# Reshaping a helical minibinder against a DMP19 domain protein

The starting design is a 63-residue minibinder with three helices, set against a mostly helical surface of its target, a DNA mimic protein DMP19 C-terminal domain-containing protein from Pseudomonadota.

Target sequence: MKGAGWTLDALSDEDQQLVALWRMEADINNGGFMQFQCNWGDPTCQLALRALQAMGAMQTHAILAGMRGLLDRLEDDPAIEELADLYDALSEDEQQALEAFEDAYFERPEDLARLGLLHFGAERL

Starting binder: MTLEEKIERAERILDVIIEGVKEAVERQKKKGFRFPEGFLDNIISYLLNNMLLRILYAMVYLD

Predicted complex (target, then binder):
Amino acid sequence: MKGAGWTLDALSDEDQQLVALWRMEADINNGGFMQFQCNWGDPTCQLALRALQAMGAMQTHAILAGMRGLLDRLEDDPAIEELADLYDALSEDEQQALEAFEDAYFERPEDLARLGLLHFGAERL
Amino acid sequence: MTLEEKIERAERILDVIIEGVKEAVERQKKKGFRFPEGFLDNIISYLLNNMLLRILYAMVYLD
């Protein structure tokens, strides 16, 4: 059993970005942007944004940033504790925008695996 | 970095991911969410085929 005590904060910023990219991909594919945000919060979203920019995935970056911008109005709302609360707090227009961002994300505008391999897989000495 | 050091770095990243998934699953179970049979196995399979594993492999074995 490997070091079960490791936390995200114990990793380098680059390694934190890799974790955030994985969380983004896994959760968006399983339950959309709201699952991603509810499970991991804004710190992971900001790390994913930095990672996408760093690896040159600028279309995906713009999509994630657009989604995050829909949440600006809801920042620090203590009533939002789960996925249904977050979605229901969005206006009808905001829900439509969220769905459009999800559609754009699933069109796969960039090959994230390739870009990630080129950026993070190249040994950084 | 030595090969051993690169492997240890990759292992730390994977450990954080796996522990995070376990924590997320437990949070949803406490809310009464029930997961389909084989859900955890599917997540593990996804990790093995995920973009991240290809990157970690390159970090360990490709300079």

On binder helix 1, R9 forms salt bridges with target E14 and D15, while V16 nestles among target W6, T7, L8, L11 and V19. Binder I17, V21, Y46, L47, N50 and L52 gather around target W22. Helix 3 covers a nonpolar patch that includes target L18, L112, L117 and F120.

However plausible they look, all the structures and binding effects here are computed, not measured. Each candidate makes one or more swaps in the best design so far and is compared with it. Residues belong to the binder unless marked as the target's.

## 1. R12E and L47A

R12 on helix 1 rests against target W6, and L47 on helix 2 against target W22. The predicted effect of swapping both is negative, so the starting design stays. The candidate has no reliable pose to inspect. Reversing a charge near an acidic target could be costly, as could stripping cover from a tryptophan.

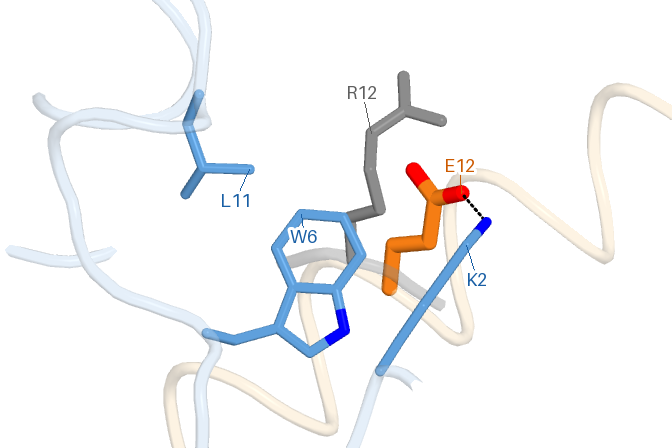
R12E, with the old side chain in gray, the new one in orange and target K2, W6 and L11 in blue. In every panel, a dashed line is a polar contact in that particular model; the discussion ignores those that don't recur across predictions.

## 2. V21Q

V21, on helix 1, leans on target W22. With glutamine here, computed binding goes up, and the swap is carried forward. Q21 keeps the tryptophan contact and adds a hydrogen bond to target D27, while A24, F33 and F39 gain packing against target N39, L83 and N30, respectively. Glutamine probably suits this spot because its methylenes can lie on the ring while its amide reaches polar neighbours.

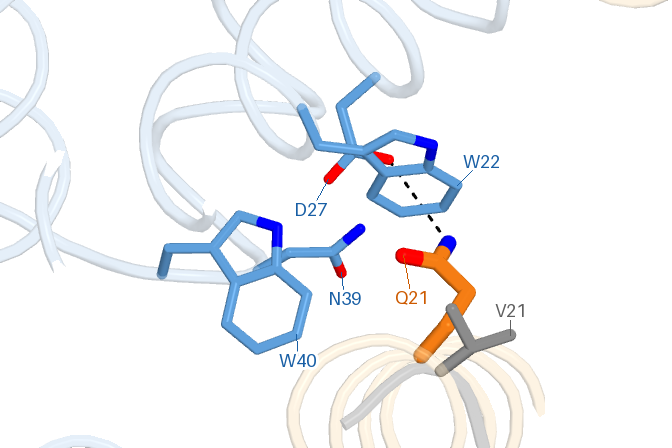
V21Q among target W22, D27, N39 and W40.

## 3. A24M, Y46Q and D63N

A24 on helix 1 contacts target N39 and W40, Y46 on helix 2 contacts target A26, and terminal D63 grazes target A122. The modelled interface improves, and all three swaps are kept.

M24 has the same partners, Q46 only brushes target A26, and N63 hydrogen-bonds to the backbone of target G121. Q28 gains a bond to the backbone of target C38, while F33 leaves target L83. Fuller packing at 24 could help, as could a neutral hydrogen-bond donor at 63, but their contributions cannot be separated.

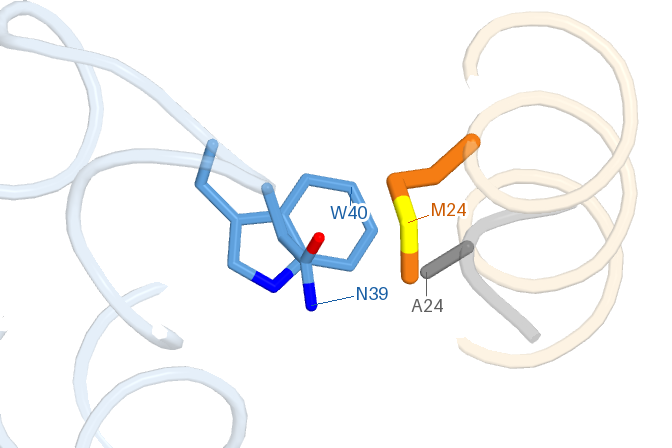
A24M beside target N39 and W40.

## 4. R9H, R12F and M51I

R9 pairs with target E14 and D15, R12 skims target L11, and M51 on helix 3 lies against target L21, L112 and A113. Computed binding goes down sharply, and the candidate is dropped. No dependable pose emerges. Mostly uncharged histidine seems a poor substitute for arginine beside two carboxylates, although the other swaps may share the blame.

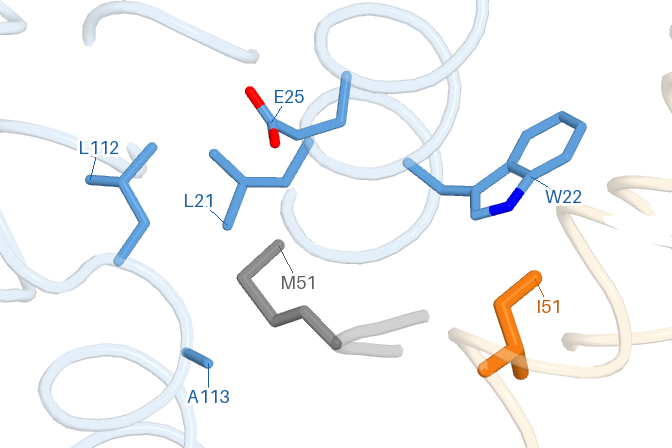
M51I laid onto the earlier design's pose, with target L21, W22, E25, L112 and A113.

## 5. R12T and L47M

R12 makes only a glancing contact with target L11, whereas L47 sits against target W22. The predicted effect is neutral, and neither swap is kept. Both new residues retain those contacts. Elsewhere, I43 and N63 gain some packing while R9, V16 and M59 lose some. Flexible, nonpolar methionine appears to stand in adequately for leucine.

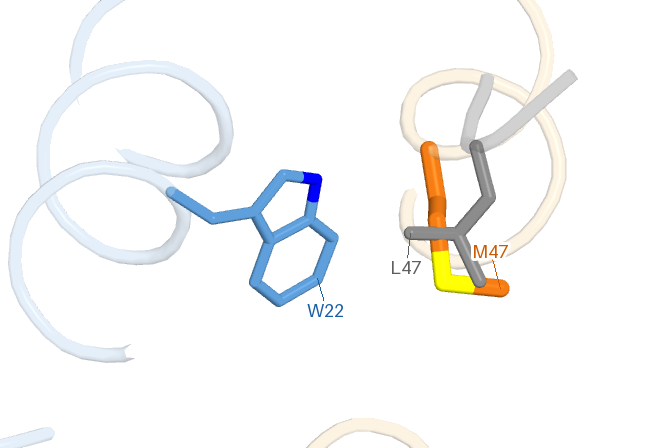
L47M next to target W22.

## 6. I13K

I13 lies one helical turn from R9, against target D15. With lysine in its place, the modelled interface deteriorates badly, so isoleucine stays. Lysine beside aspartate might suggest a salt bridge, yet the binder can no longer be placed with confidence. The site may be too enclosed to accommodate a charged group.

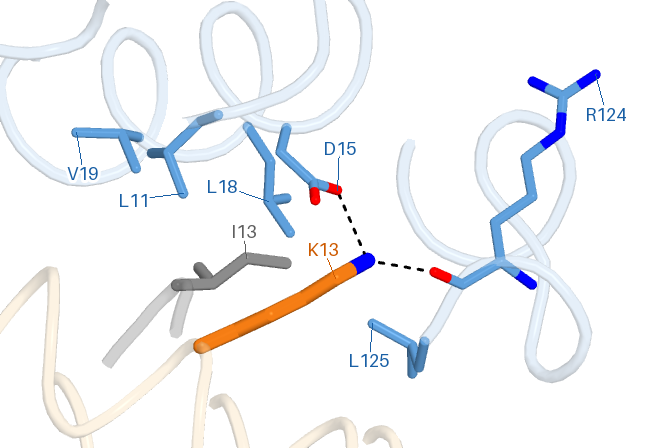
I13K with target L11, D15, L18 and V19.

## 7. R9V and F35L

R9 supplies the salt bridges to target E14 and D15, and F35, in the loop after helix 1, just reaches target N39. The predicted effect is strongly negative, and the pair is discarded. The pose is uncertain, but valine cannot form salt bridges. Their loss is the likeliest cause, though R9 is again not changed alone.

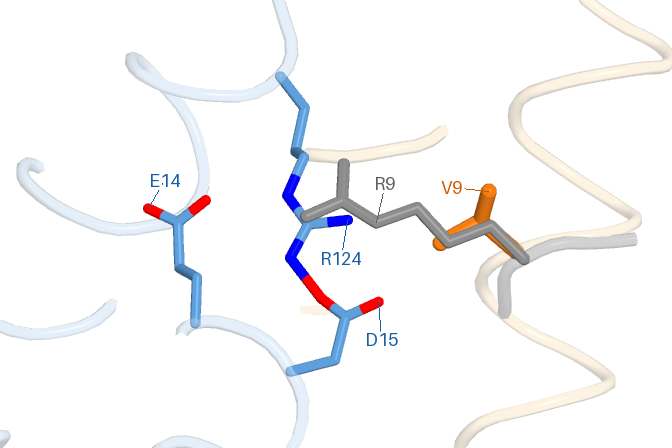
R9V near target E14, D15 and R124.

## 8. L47F and M59H

L47 meets target W22, and M59 on helix 3 covers target L18. Computed binding goes down, leaving the best design so far unchanged. F47 still meets the tryptophan, but H59 merely grazes target F120 and G121, and I55 loses its packing with target F120. A polar ring may fit this greasy patch poorly, or the bulkier F47 may disturb the seating.

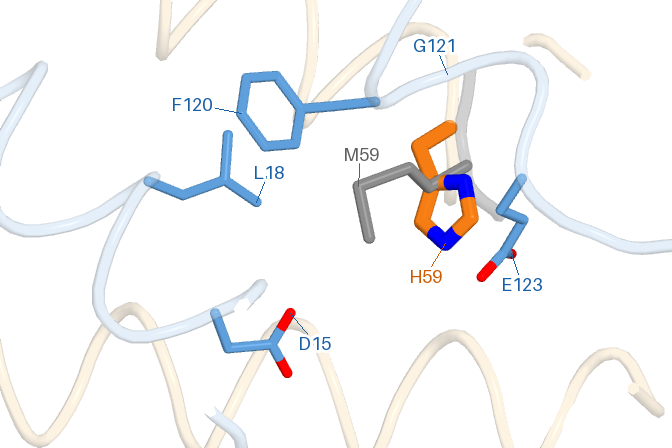
M59H with target D15, L18, F120, G121 and E123.

## 9. N42T

N42, on helix 2, lightly touches target N30. The modelled interface is about as good with threonine, and the swap is not adopted. T42 has no consistent target partner, which suggests that this peripheral position contributes little.

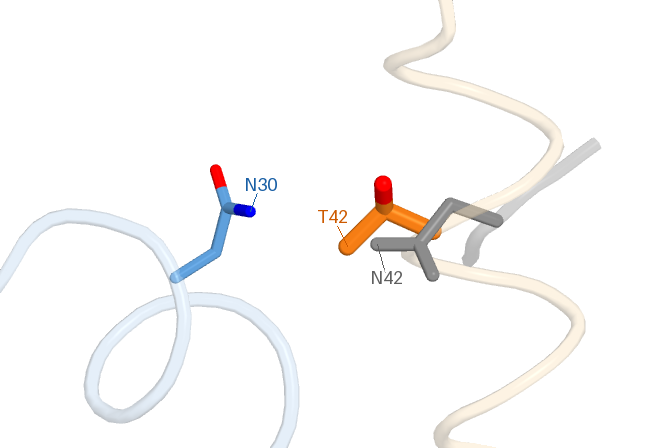
N42T and target N30.

## 10. L47M and L52M

Both leucines flank target W22, and L52 on helix 3 also contacts target L18. Computed binding holds roughly level, so the leucines remain. The methionines keep the same partners, although I55 slips off target F120. They presumably supply much the same nonpolar surface.

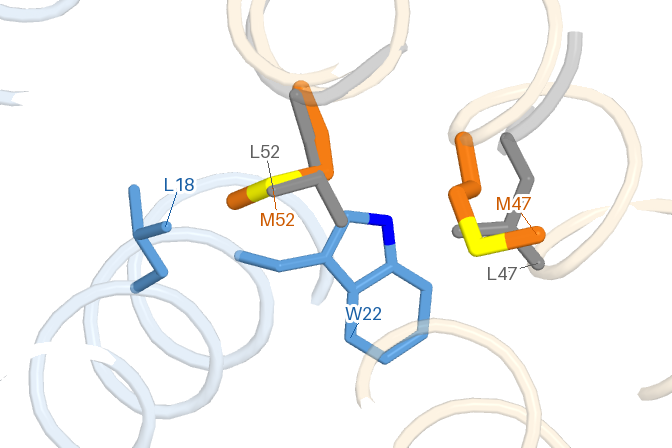
L52M and L47M around target L18 and W22.

## 11. I44L

I44, on helix 2, has no lasting contact with the target. The predicted effect of leucine is positive, and this becomes the best design so far. L44 itself only skims target W22, but Q46 now settles against target A26 and hydrogen-bonds to its backbone, while I43 comes off target W22. Moving the side-chain branch away from the backbone may let helix 2 seat more comfortably.

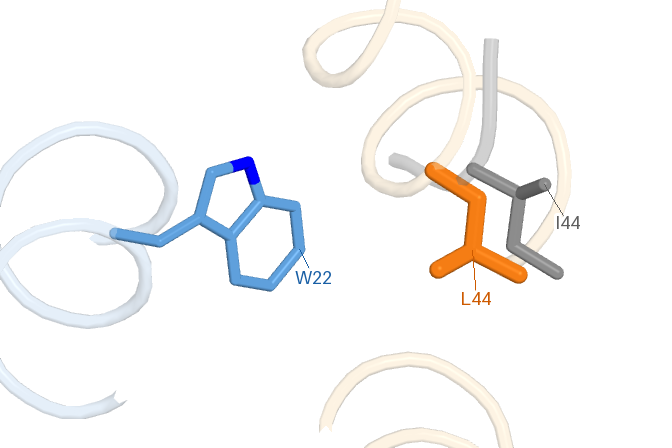
I44L near target W22.

## 12. L14N and L47I

L14 on helix 1 has no regular target partner, while L47 rests on target W22. Here the modelled interface deteriorates, and both swaps are rejected. N14 also finds no partner, and I47 keeps the tryptophan. I13 gains target L18, but Q46 loses its hold on target A26. Asparagine might weaken the binder's own packing, or isoleucine's branching might shift helix 2.

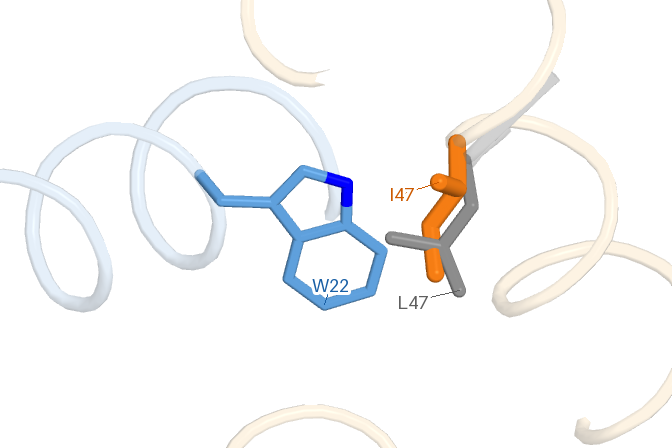
L47I beside target W22.

## 13. Q21V, M24L and N63D

Q21 now lies against target W22 and W40, and M24 against target N39 and W40. N63 bonds to the backbone of target G121 and contacts target A122 and E123. Computed binding goes down steeply, and nothing is carried forward.

L24 keeps its partners, but V21 loses target W40 and D63 only brushes target A122. The Q28 and Q46 hydrogen bonds vanish, along with I43's contact with target A26. Undoing the favourable V21Q probably hurts, and aspartate may be repelled by target E123.

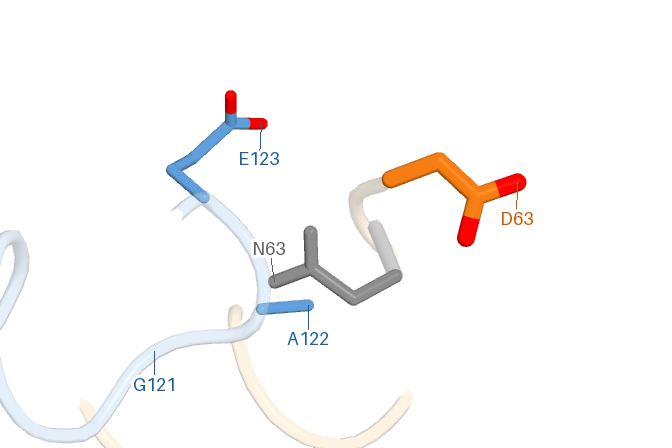
N63D alongside target G121, A122 and E123.

## 14. F39L

F39, on helix 2, makes light contact with target N30, Q35 and N39. Leucine has a negative predicted effect, so phenylalanine stays. L39 does pack against target N30, but Q21 loses target W40, I43 loses target A26, and Q46 loses its hydrogen bond. The aromatic ring may help position the surrounding helices more than its own contacts suggest.

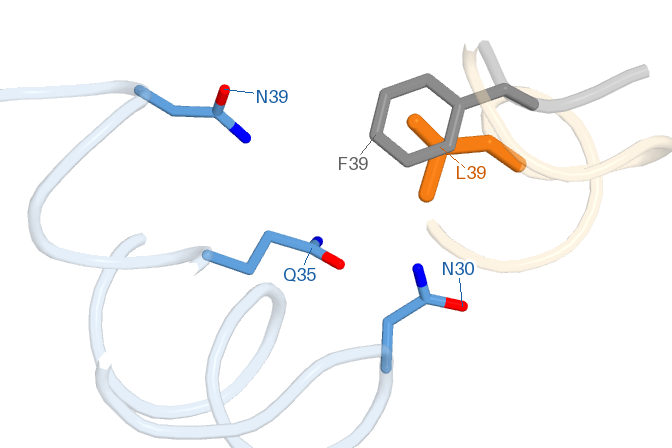
F39L with target N30, Q35 and N39.

## 15. Q21A, F39P and I43L

Q21 spans target W22 and W40, F39 skims target N30, Q35 and N39, and I43 on helix 2 sits on target A26 and D27. The modelled interface deteriorates severely, and the candidate is set aside. A21 scarcely reaches target W40, P39 and L43 have no stable target contacts, and the Q28 and Q46 hydrogen bonds go. Proline may distort helix 2, while alanine seems too short to replace glutamine.

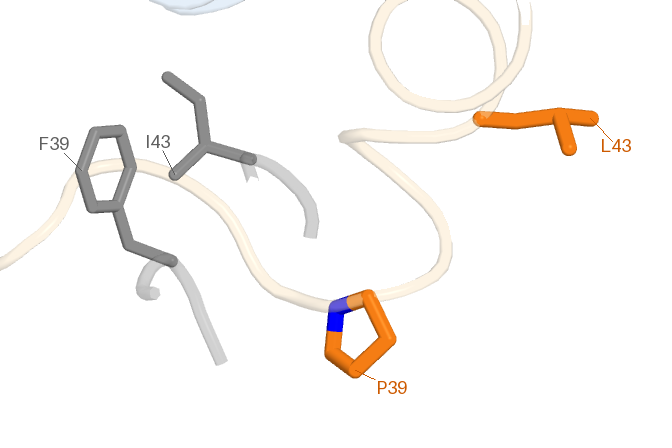
I43L and F39P, with the old binder laid onto the new pose and no target residue close enough to draw.

## 16. I13N and R27H

On helix 1, I13 presses against target D15, and R27 hydrogen-bonds to the backbone of target N39. The predicted effect is large and negative, so both residues are retained. No trustworthy pose results. As with I13K, polarity at 13 is a reasonable suspect, though histidine may also fall short of arginine's reach.

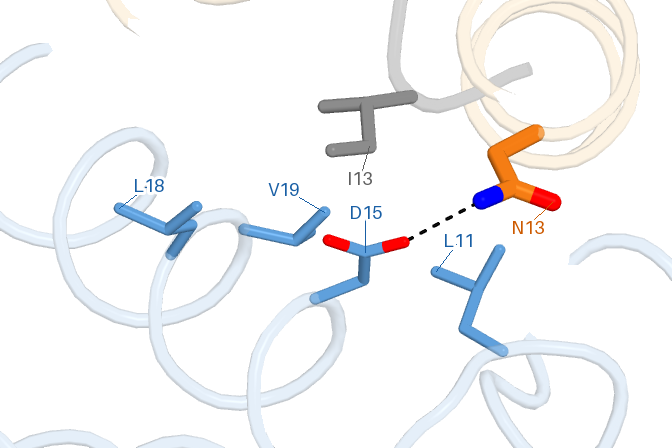
I13N among target L11, D15, L18 and V19.

## 17. Q28K and N50S

Q28 on helix 1 bonds to the backbone of target C38, and N50, in the loop before helix 3, grazes target W22. Computed binding goes up, and both swaps join the best design so far.

K28 hydrogen-bonds to target N39, and S50 lightly touches target W22 and E25. M51 now packs against target E25 and bonds to it through its own backbone, while K6 gains a salt bridge with target E123. The smaller serine may let that glutamate approach M51, and lysine may suit the acidic target, but neither swap is tested alone.

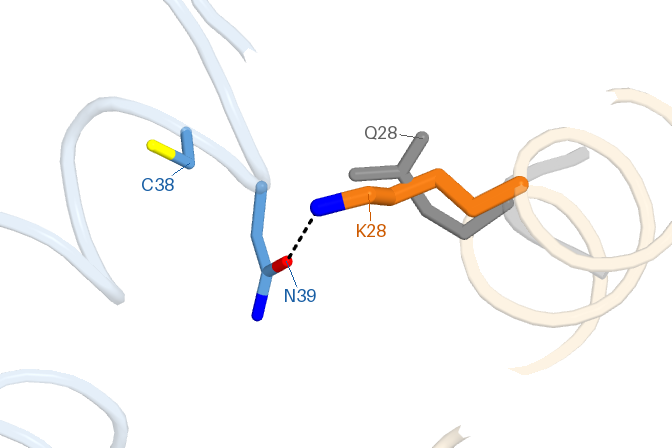
Q28K beside target C38 and N39.

## 18. F39Y

F39 now rests against target Q35. Adding a hydroxyl leaves computed binding essentially unchanged, and the swap is not kept. Y39 hydrogen-bonds to target D27 and N39, but those bonds may only repay the cost of removing water from the polar groups.

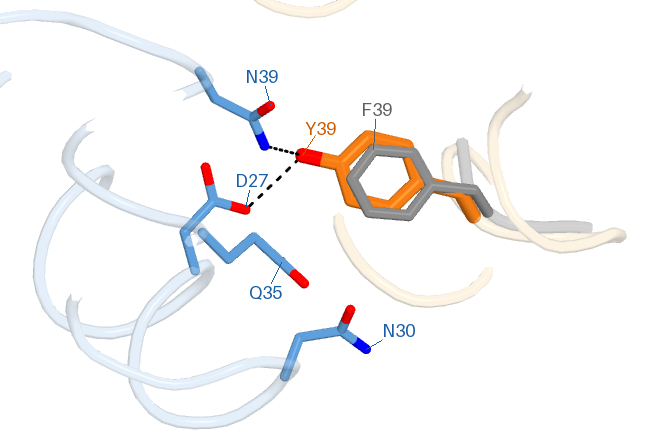
F39Y with target D27, N30, Q35 and N39.

## 19. M51I

M51 contacts target E25, L112 and A113, with its backbone bonded to the glutamate. With isoleucine, the modelled interface deteriorates, so methionine stays. I51 keeps the packing partners but loses the hydrogen bond, perhaps because branching close to the backbone crowds the glutamate out.

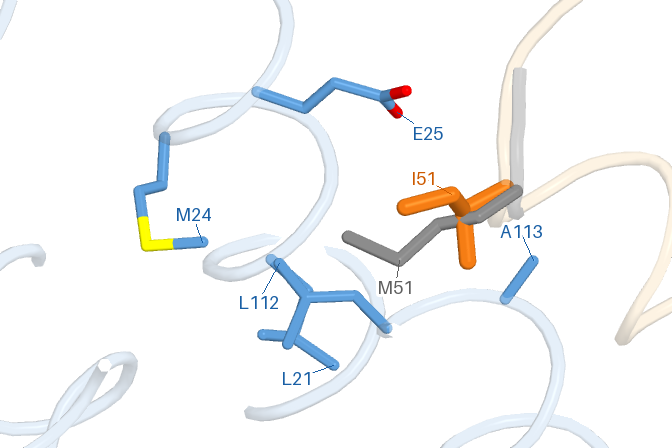
M51I among target L21, M24, E25, L112 and A113.

## The final design and what the target wants

The best design overall is candidate 17, which carries V21Q, A24M, Q28K, I44L, Y46Q, N50S and D63N. Its computed binding is far better than the starting design's, and its interface is predicted with confidence.

Final binder: MTLEEKIERAERILDVIIEGQKEMVERKKKKGFRFPEGFLDNILSQLLNSMLLRILYAMVYLN

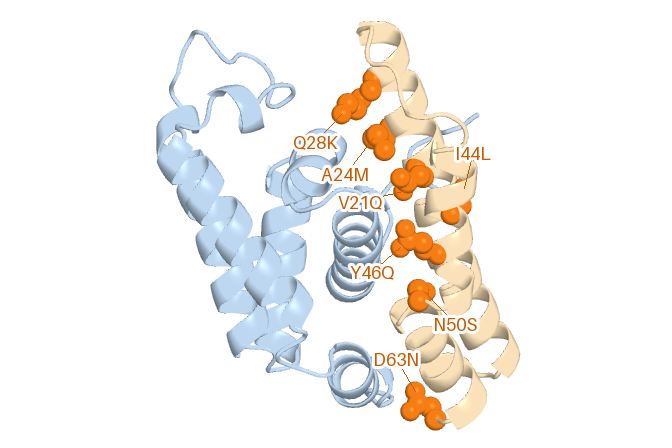
The final complex, with the target in pale blue, the binder in pale orange and side chains that differ from the start as orange spheres.

The predictions favor a nonpolar centre. V16 fills the patch around target W6 and L11, while I17, L47 and L52 enclose target W22, and I55 and M59 cover target L18. Methionine is tolerated at 47 and 52. Alanine, phenylalanine and isoleucine at 47 appear only in losing pairs, so their individual costs are unknown.

Around that centre, the predictions favor positive residues facing acids, with R9 at target E14 and D15 and K6 at target E123. Glutamine at 21 and leucine at 44 each help alone, the latter apparently indirectly. Q21 ends up against target W22 and W40, without its early bond to target D27. Packing by M24, a small serine at 50 and hydrogen bonds from K28, Q46 and N63 are supported only as parts of combined swaps.

The models argue against lysine, and probably other polar residues, at 13, against isoleucine in place of methionine at 51 and, less directly, against losing arginine at 9. At 39 they favor an aromatic ring over leucine. They also favor keeping helix 2 seated so that Q46 reaches the backbone of target A26, a bond lost in several candidates whose computed binding goes down.